Client: My target is a DUF4440 domain-containing protein: MMNNIKKILLFILIATSVNGFSQTKTDALKDAKITSKAGLEMDYETVLKHTLPSVLDMMGGKDAALKVIESTFENMKAQGFVFEKADINGVSEIVKEQGQFRCIIEGYNQMVMSGQRISSKSYLLGIYNEADKYWWFIEAKQLKNEALTKQILPNFETALEIPEDDLKVEPIED

The starting design is a 69-residue minibinder: EREERRKERFVIKYVIMEFKTFLQFLLDKEAKPATGEEEKEYVRAVQRQTRKMIRELQEQFDALLAMDL

Structure prediction before any mutation:
Amino acid sequence: MMNNIKKILLFILIATSVNGFSQTKTDALKDAKITSKAGLEMDYETVLKHTLPSVLDMMGGKDAALKVIESTFENMKAQGFVFEKADINGVSEIVKEQGQFRCIIEGYNQMVMSGQRISSKSYLLGIYNEADKYWWFIEAKQLKNEALTKQILPNFETALEIPEDDLKVEPIED
Amino acid sequence: EREERRKERFVIKYVIMEFKTFLQFLLDKEAKPATGEEEKEYVRAVQRQTRKMIRELQEQFDALLAMDL
């Protein structure tokens, strides 16, 4: 009788530990890298999977977003746009705020536009999808837009430090 | 079809907002004292292209809206 109770308690503790593991810094980095690679490869379905759902809802859903995003990037590519590099360089501590697990992801991007190379250090806000056990992202600089933030993250408050983006523009050779 | 065009207009409005955010970032870069004069010229070239993209997207938005009037 007592041995069965101890086994049940130990099983519960192990299951709890496994669930807590899925919102780790390692998983946030992995999902950010998957999303960055998808952007480089023009795999916009994967990018939209990792897009904050309230942003997708504001866009009228995944199908409409995919159609417009694909046509926009096709037009940009026809005008010389190139997405050269999308590296993920770091993750903040995971915090729990307003019922969500959150972090800040540091990225480094390079792209070509109008014959110029734009290199930027930029940041993503990560929010954990507890239902399906993967991370959603939004560009953290968009949270400076108060009207947008009210719509996509009502009453949003965070103790996470969101650094300023850094940008450099230089001509390409050729 | 009318509902699909409305959804497409919402996405275009969001994409315009993304380009406007990027444009503001370029304007801030141009305004920084540390940005050299040669880099300011390159930044202005990207600003012009960004404004062009915004205008084209606004025209797409307006065309979709006109179909529903």
């Amino acid at each position: 009788m007592m041995n069965n109770i101890k086994k049940i308690l130990l099983f519960i503790l192990i299951a709890t530990s496994v669930n807590g593991f899925s919102q780790t810094k390692t998983d946030a980095l992995k999902d950010a890298k998957i999303t960055s690679k998808a952007g480089l490869e023009m795999d916009y379905e994967t990018v939209l999977k990792h897009t904050l759902p309230s942003v997708l809802d504001m866009m009228g859903g995944k199908d409409a977003a995919l159609k417009v995003i694909e046509s926009t990037f096709e037009n940009m590519k026809a005008q010389g746009f190139v997405f050269e590099k999308a590296d993920i360089n770091g993750v903040s501590e995971i915090v729990k705020e307003q019922g969500q697990f959150r972090c800040i992801i540091e990225g480094y991007n390079q792209m070509v536009m109008s014959g110029q190379r734009i290199s930027s250090k930029s940041y993503l806000l990560g929010i954990y999808n507890e239902a399906d056990k993967y991370w959603w992202f939004i560009e953290a600089k968009q949270l400076k837009n108060e009207a947008l933030t009210k719509q996509i993250l009502p009453n949003f408050e965070t103790a996470l430090e969101i650094p300023e983006d850094d940008l450099k523009v230089e001509p390409i050779e050729d | 079809e009318r509902e699909e065009r409305r959804k497409e207009r919402f996405v275009i409005k969001y994409v315009i907002m993304e380009f406007k955010t990027f444009l503001q970032f370029l304007l801030d870069k141009e305004a920084k004292p540390a940005t050299g004069e040669e880099e300011k010229e390159y930044v202005r070239a990207v600003q012009r292209q960004t404004r062009k993209m915004i205008r084209e997207l606004q025209e797409q938005f307006d065309a979709l809206l006109a179909m529903d009037l």

How does it sit?

Consultant: The structures and shifts in binding here all come from computation, not experiment. Two binder helices form the interface. On the first, Val11, Ile12 and Tyr14 cover a helical patch including the target's Met59 and Val68, while Phe22 reaches its strand residues Met111 and Met113. The second runs from the target's Val169 past Met113 to Gln79.

Client: What happens with E39G and Q49L?

Consultant: This mutant comes out far behind the start in the prediction. The binder's Glu39 had a hydrogen bond to the target's Val169 backbone, and Gln49 had one to its Gln79. Neither replacement can supply those bonds, but the mutant has no reliable modelled placement, so that explanation is an inference.

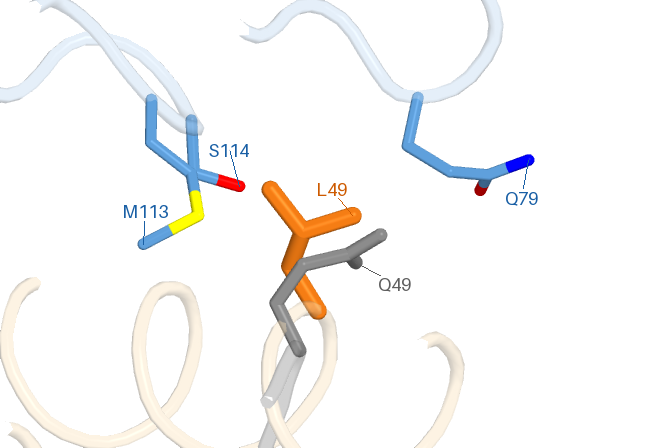
Q49L near Gln79, Met113 and Ser114, with the old side chain gray, the new one orange and target residues blue. Here and below, any dashes link polar atoms that lie close in one sampled model; the text follows the consensus of the predictions, so the two can differ.

Client: And E8K with A45H?

Consultant: The prediction puts it far behind. Binder position 8 still touches the target's Val68 but loses its salt bridge to Lys67, while His45 leans on the target's Gln116. Reversing the charge plausibly hurts, though the histidine may contribute.

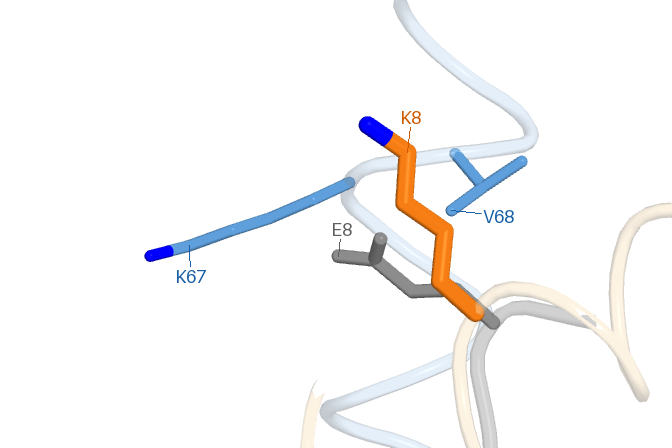
E8K beside the target's Lys67 and Val68.

Client: What about A45K with Q49M?

Consultant: It also comes out far behind, with no trustworthy placement. Methionine cannot reproduce the binder's Gln49 bond to target Gln79, and lysine adds bulk where Ala45 only grazed the target's Ser114 and Gln116. Either could be responsible.

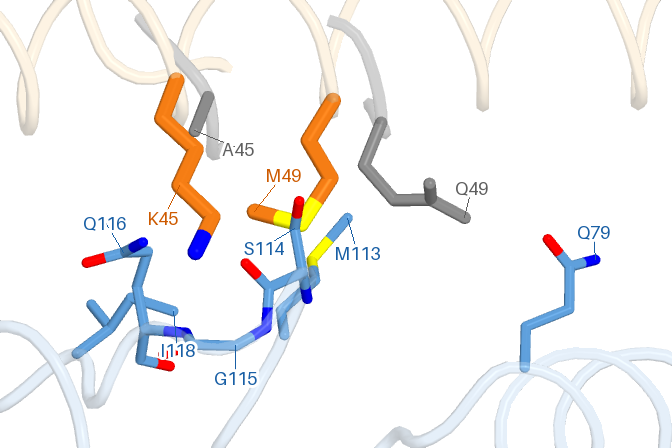
Q49M and A45K overlaid on the earlier pose, near the target's Gln79, Met113, Ser114 and Gln116.

Client: How does T21W with Y42N fare?

Consultant: It comes out about level, so the start remains the baseline. The binder's Trp21 extends beyond the target's Lys141 to Gln142, Asn145 and Leu148, while the smaller Asn42 gives up the target's Glu170 and Pro171. A gain may be cancelling a loss.

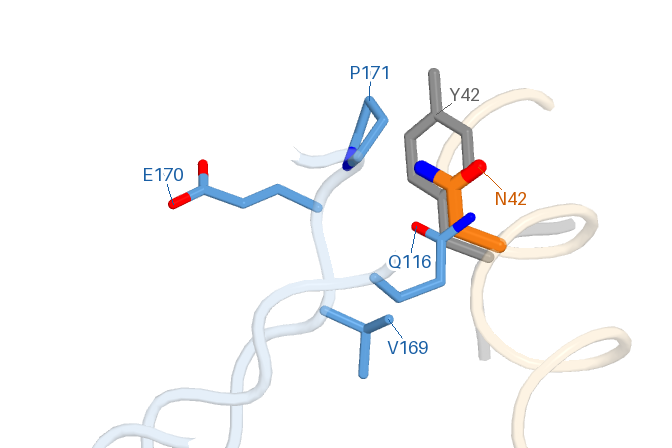
Y42N with the target's Gln116, Val169, Glu170 and Pro171.

Client: And Y14S alone?

Consultant: That falls behind in the prediction. The binder's Tyr14 lies against the target's Val55, Met58 and Met59 and hydrogen-bonds to its Gln142. Serine only brushes the two methionines, suggesting that this greasy patch needs a large side chain.

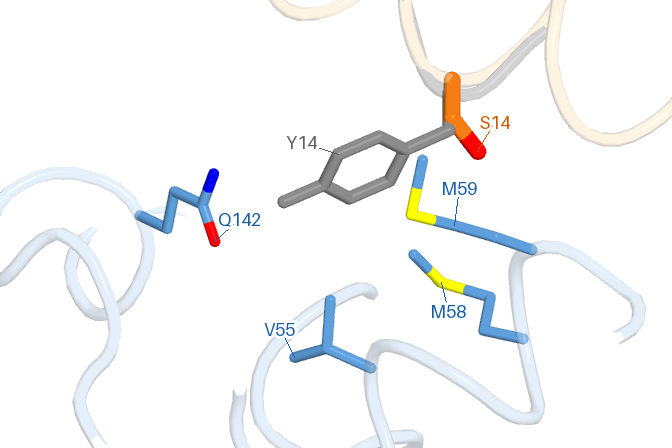
Y14S among the target's Val55, Met58, Met59 and Gln142.

Client: What do F22I and K52N do?

Consultant: Together they land far behind the baseline. The binder's Ile22 loses the ring's hold on target Met111 and Met113, and Asn52 loses the bond to target Gln79. Contacts also shift farther away, and the binder's Glu8 salt bridge disappears. Shorter reach may explain it, but the two changes aren't separated.

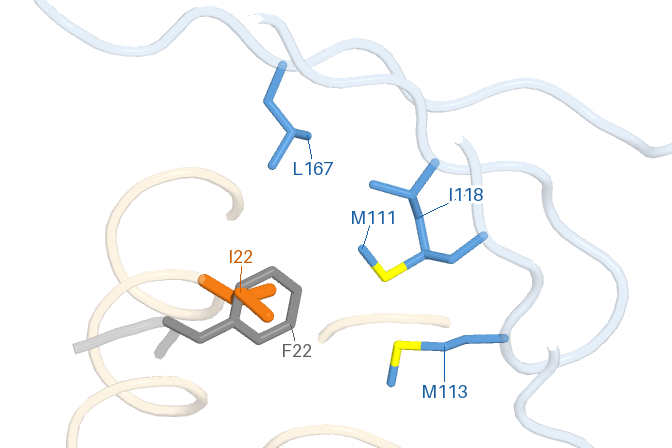
F22I facing the target's Met111, Met113, Ile118 and Leu167.

Client: How about F19M with L26N?

Consultant: In the prediction, it trails by a wide margin. The binder's Phe19 rests on target Met76, and Leu26 on target Leu167; both replacements only skim those partners. Thinner hydrophobic contact at either site is a likely cause.

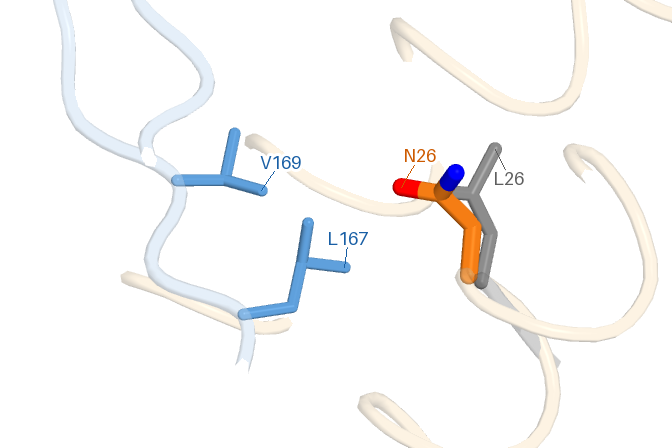
L26N near the target's Leu167 and Val169.

Client: And K29L with A45K?

Consultant: This pair comes out far behind. The binder's Leu29 still touches target Leu167, but lacks the amino group that bonded to its backbone. Lys45 meets the target's Gln116. The missing bond may matter, as may the added bulk and charge at 45.

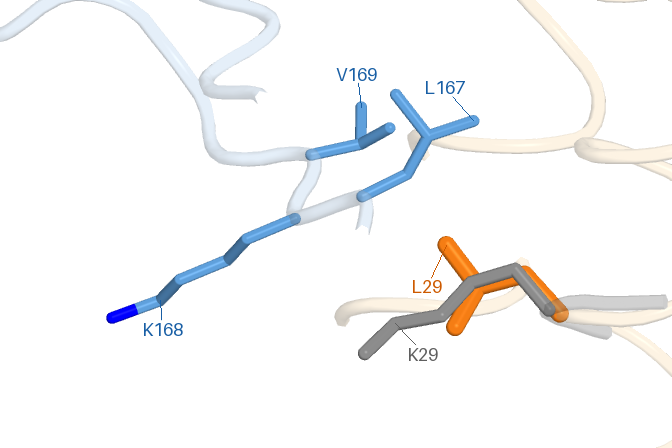
K29L alongside the target's Leu167, Lys168 and Val169.

Client: What does F10M do?

Consultant: It comes out ahead in the prediction and becomes the baseline. The binder's Phe10 lay on target Met59, whereas Met10 settles against the neighbouring loop residue Gly60. A flexible chain may fit that edge better than a rigid ring, though the contacts give no clear reason.

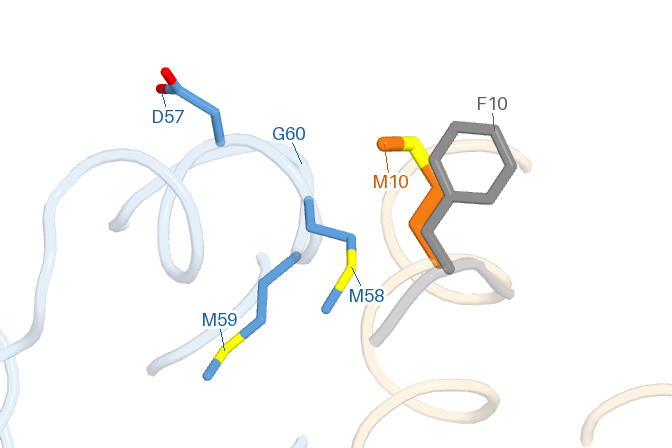
F10M beside the target's Asp57, Met58, Met59 and Gly60.

Client: On that baseline, what about Y14V with T50R?

Consultant: It drops far behind, and its position on the target is uncertain. Valine removes the binder's ring from the target's Val55, Met58 and Met59, while arginine puts a long, charged chain where Thr50 grazed target Met113. Both could be poor matches for these nonpolar surfaces.

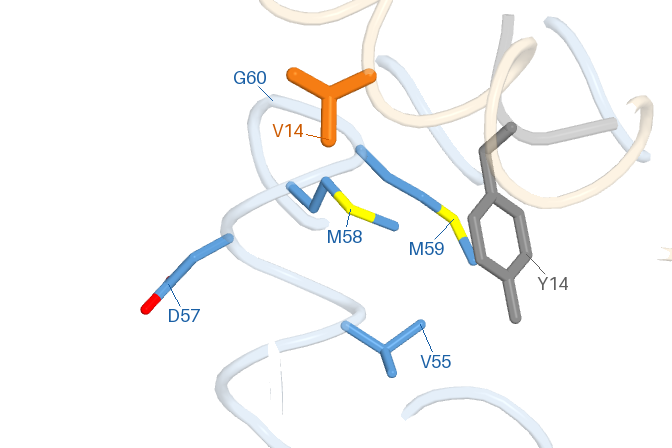
Y14V overlaid on the earlier pose, near the target's Val55, Met58 and Met59.

Client: And K52T by itself?

Consultant: The prediction is essentially unchanged, and Lys52 stays. Threonine loses the hydrogen bond to target Gln79, and the binder's Gln49 switches from Gln79 to the target's Ser114 backbone. The lysine's bond seems dispensable, perhaps because that switch compensates.

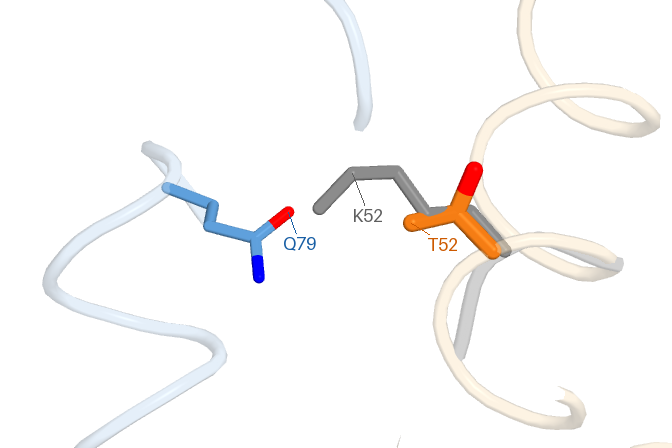
K52T near the target's Gln79.

Client: How does F25Q with M53Y fare?

Consultant: This mutant comes out ahead, and both changes join F10M in the baseline. Where the binder's Phe25 simply touched target Lys141 and Asp165, glutamine hydrogen-bonds to both. Tyr53 keeps methionine's contact with target Met76 and adds Gln79 and Met113. A polar group between charges and a ring beside methionines both make sense, but neither can take sole credit.

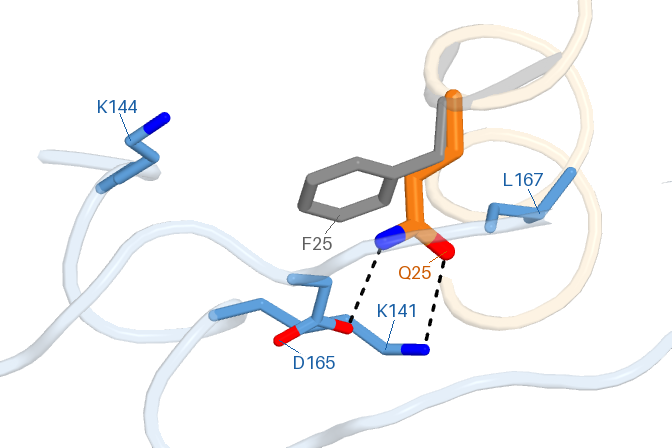
F25Q among the target's Lys141, Lys144, Asp165 and Leu167.

Client: What about V11M with K52H?

Consultant: It runs about even with the new baseline and isn't kept. The binder's Met11 retains valine's partners, reaches target Ile69 and forms a backbone hydrogen bond with target Met59. His52 preserves the bond to target Gln79. Losses elsewhere, including the binder's Thr21 bond to target Gln142, may offset the additions.

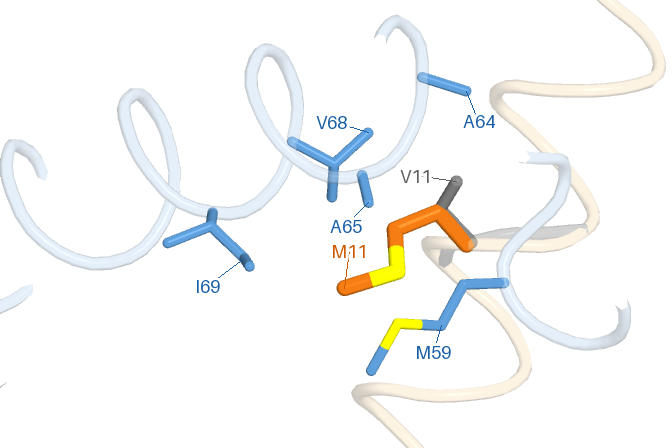
V11M with the target's Met59, Ala64, Ala65, Val68 and Ile69.

Client: And I12N?

Consultant: That one change leaves the design far behind in the prediction, without a dependable bound arrangement. The binder's Ile12 sits against target Val68, and a polar amide probably cannot replace that hydrophobic contact.

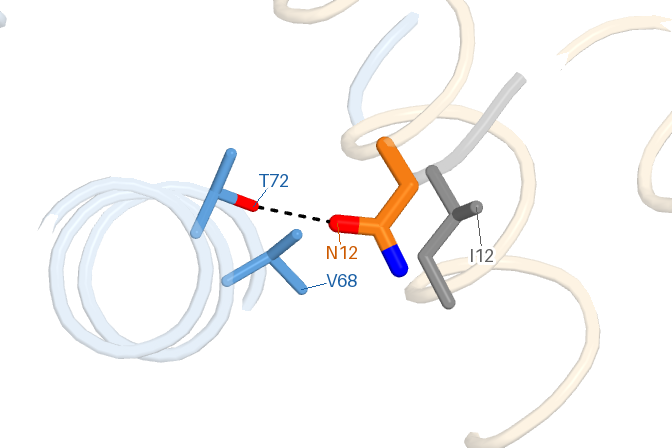
I12N near the target's Val68 and Thr72.

Client: What happens with I12V and Y42F?

Consultant: They come out roughly level, so the baseline holds. The binder's Val12 still meets target Val68, and Phe42 retains the target's Gln116, Val169, Glu170 and Pro171. Apparently a smaller nonpolar residue serves at 12, and the hydroxyl at 42 adds little.

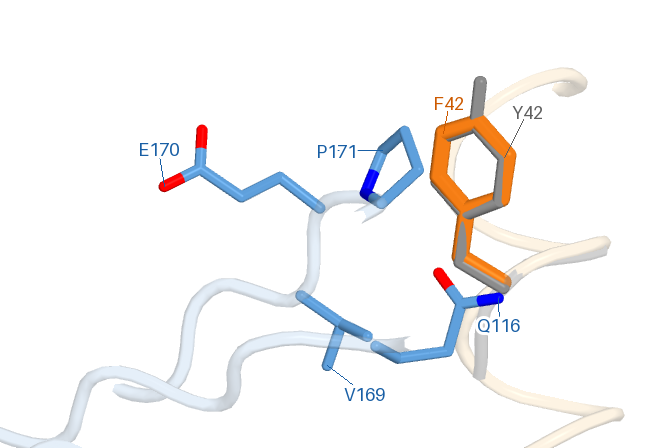
Y42F against the target's Gln116, Val169, Glu170 and Pro171.

Client: And I12V with M17Q?

Consultant: The prediction is again close to a tie, and neither change is carried forward. The binder's Val12 keeps target Val68, while Gln17 gives up methionine's contact with target Leu148 and merely skirts Asn145. That contact appears to be peripheral.

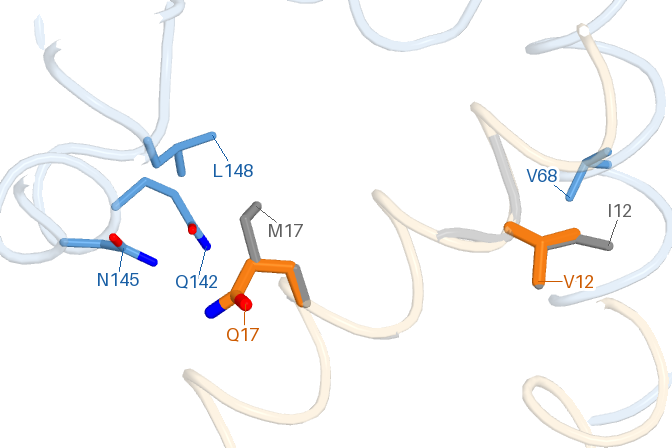
M17Q and I12V with the target's Val68, Gln142, Asn145 and Leu148.

Client: Which design is best overall?

Consultant: The one carrying F10M, F25Q and M53Y, which comes out far ahead of the start in the prediction and has a confidently modelled interface: EREERRKERMVIKYVIMEFKTFLQQLLDKEAKPATGEEEKEYVRAVQRQTRKYIRELQEQFDALLAMDL

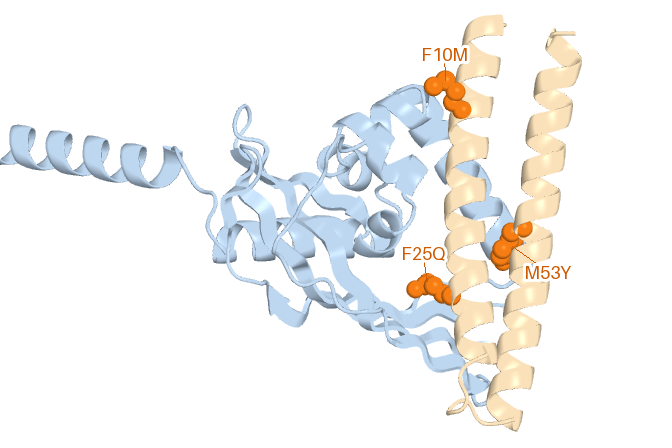
The whole final complex, with the target pale blue, the binder pale orange and side chains that differ from the start as orange spheres.

Client: So what does this target want from a binder?

Consultant: The predictions favor nonpolar cover over the target's Met59 and Val68. The clearest evidence comes from single changes in the binder: methionine over phenylalanine at 10, isoleucine over asparagine at 12, and tyrosine over serine at 14. Valine also appears acceptable at 12.

Less directly, paired changes favor aromatic residues at binder positions 19, 22 and 53, against the target's Met76, Met111 and Met113, along with leucine at 26. They also favor specific polar partners: Glu8 for target Lys67, Gln25 for target Lys141 and Asp165, Gln49 near target Gln79, and Lys29 and Glu39 for the target's strand backbone at Leu167 and Val169.

Binder positions 11, 17, 21, 42 and 52 seem to allow some variety. The predictions argue against a polar residue at 12 or a small one at 14 and, more tentatively, against reversing the charge at 8, removing those backbone bonds, or placing bulky, basic side chains at 45 or 50.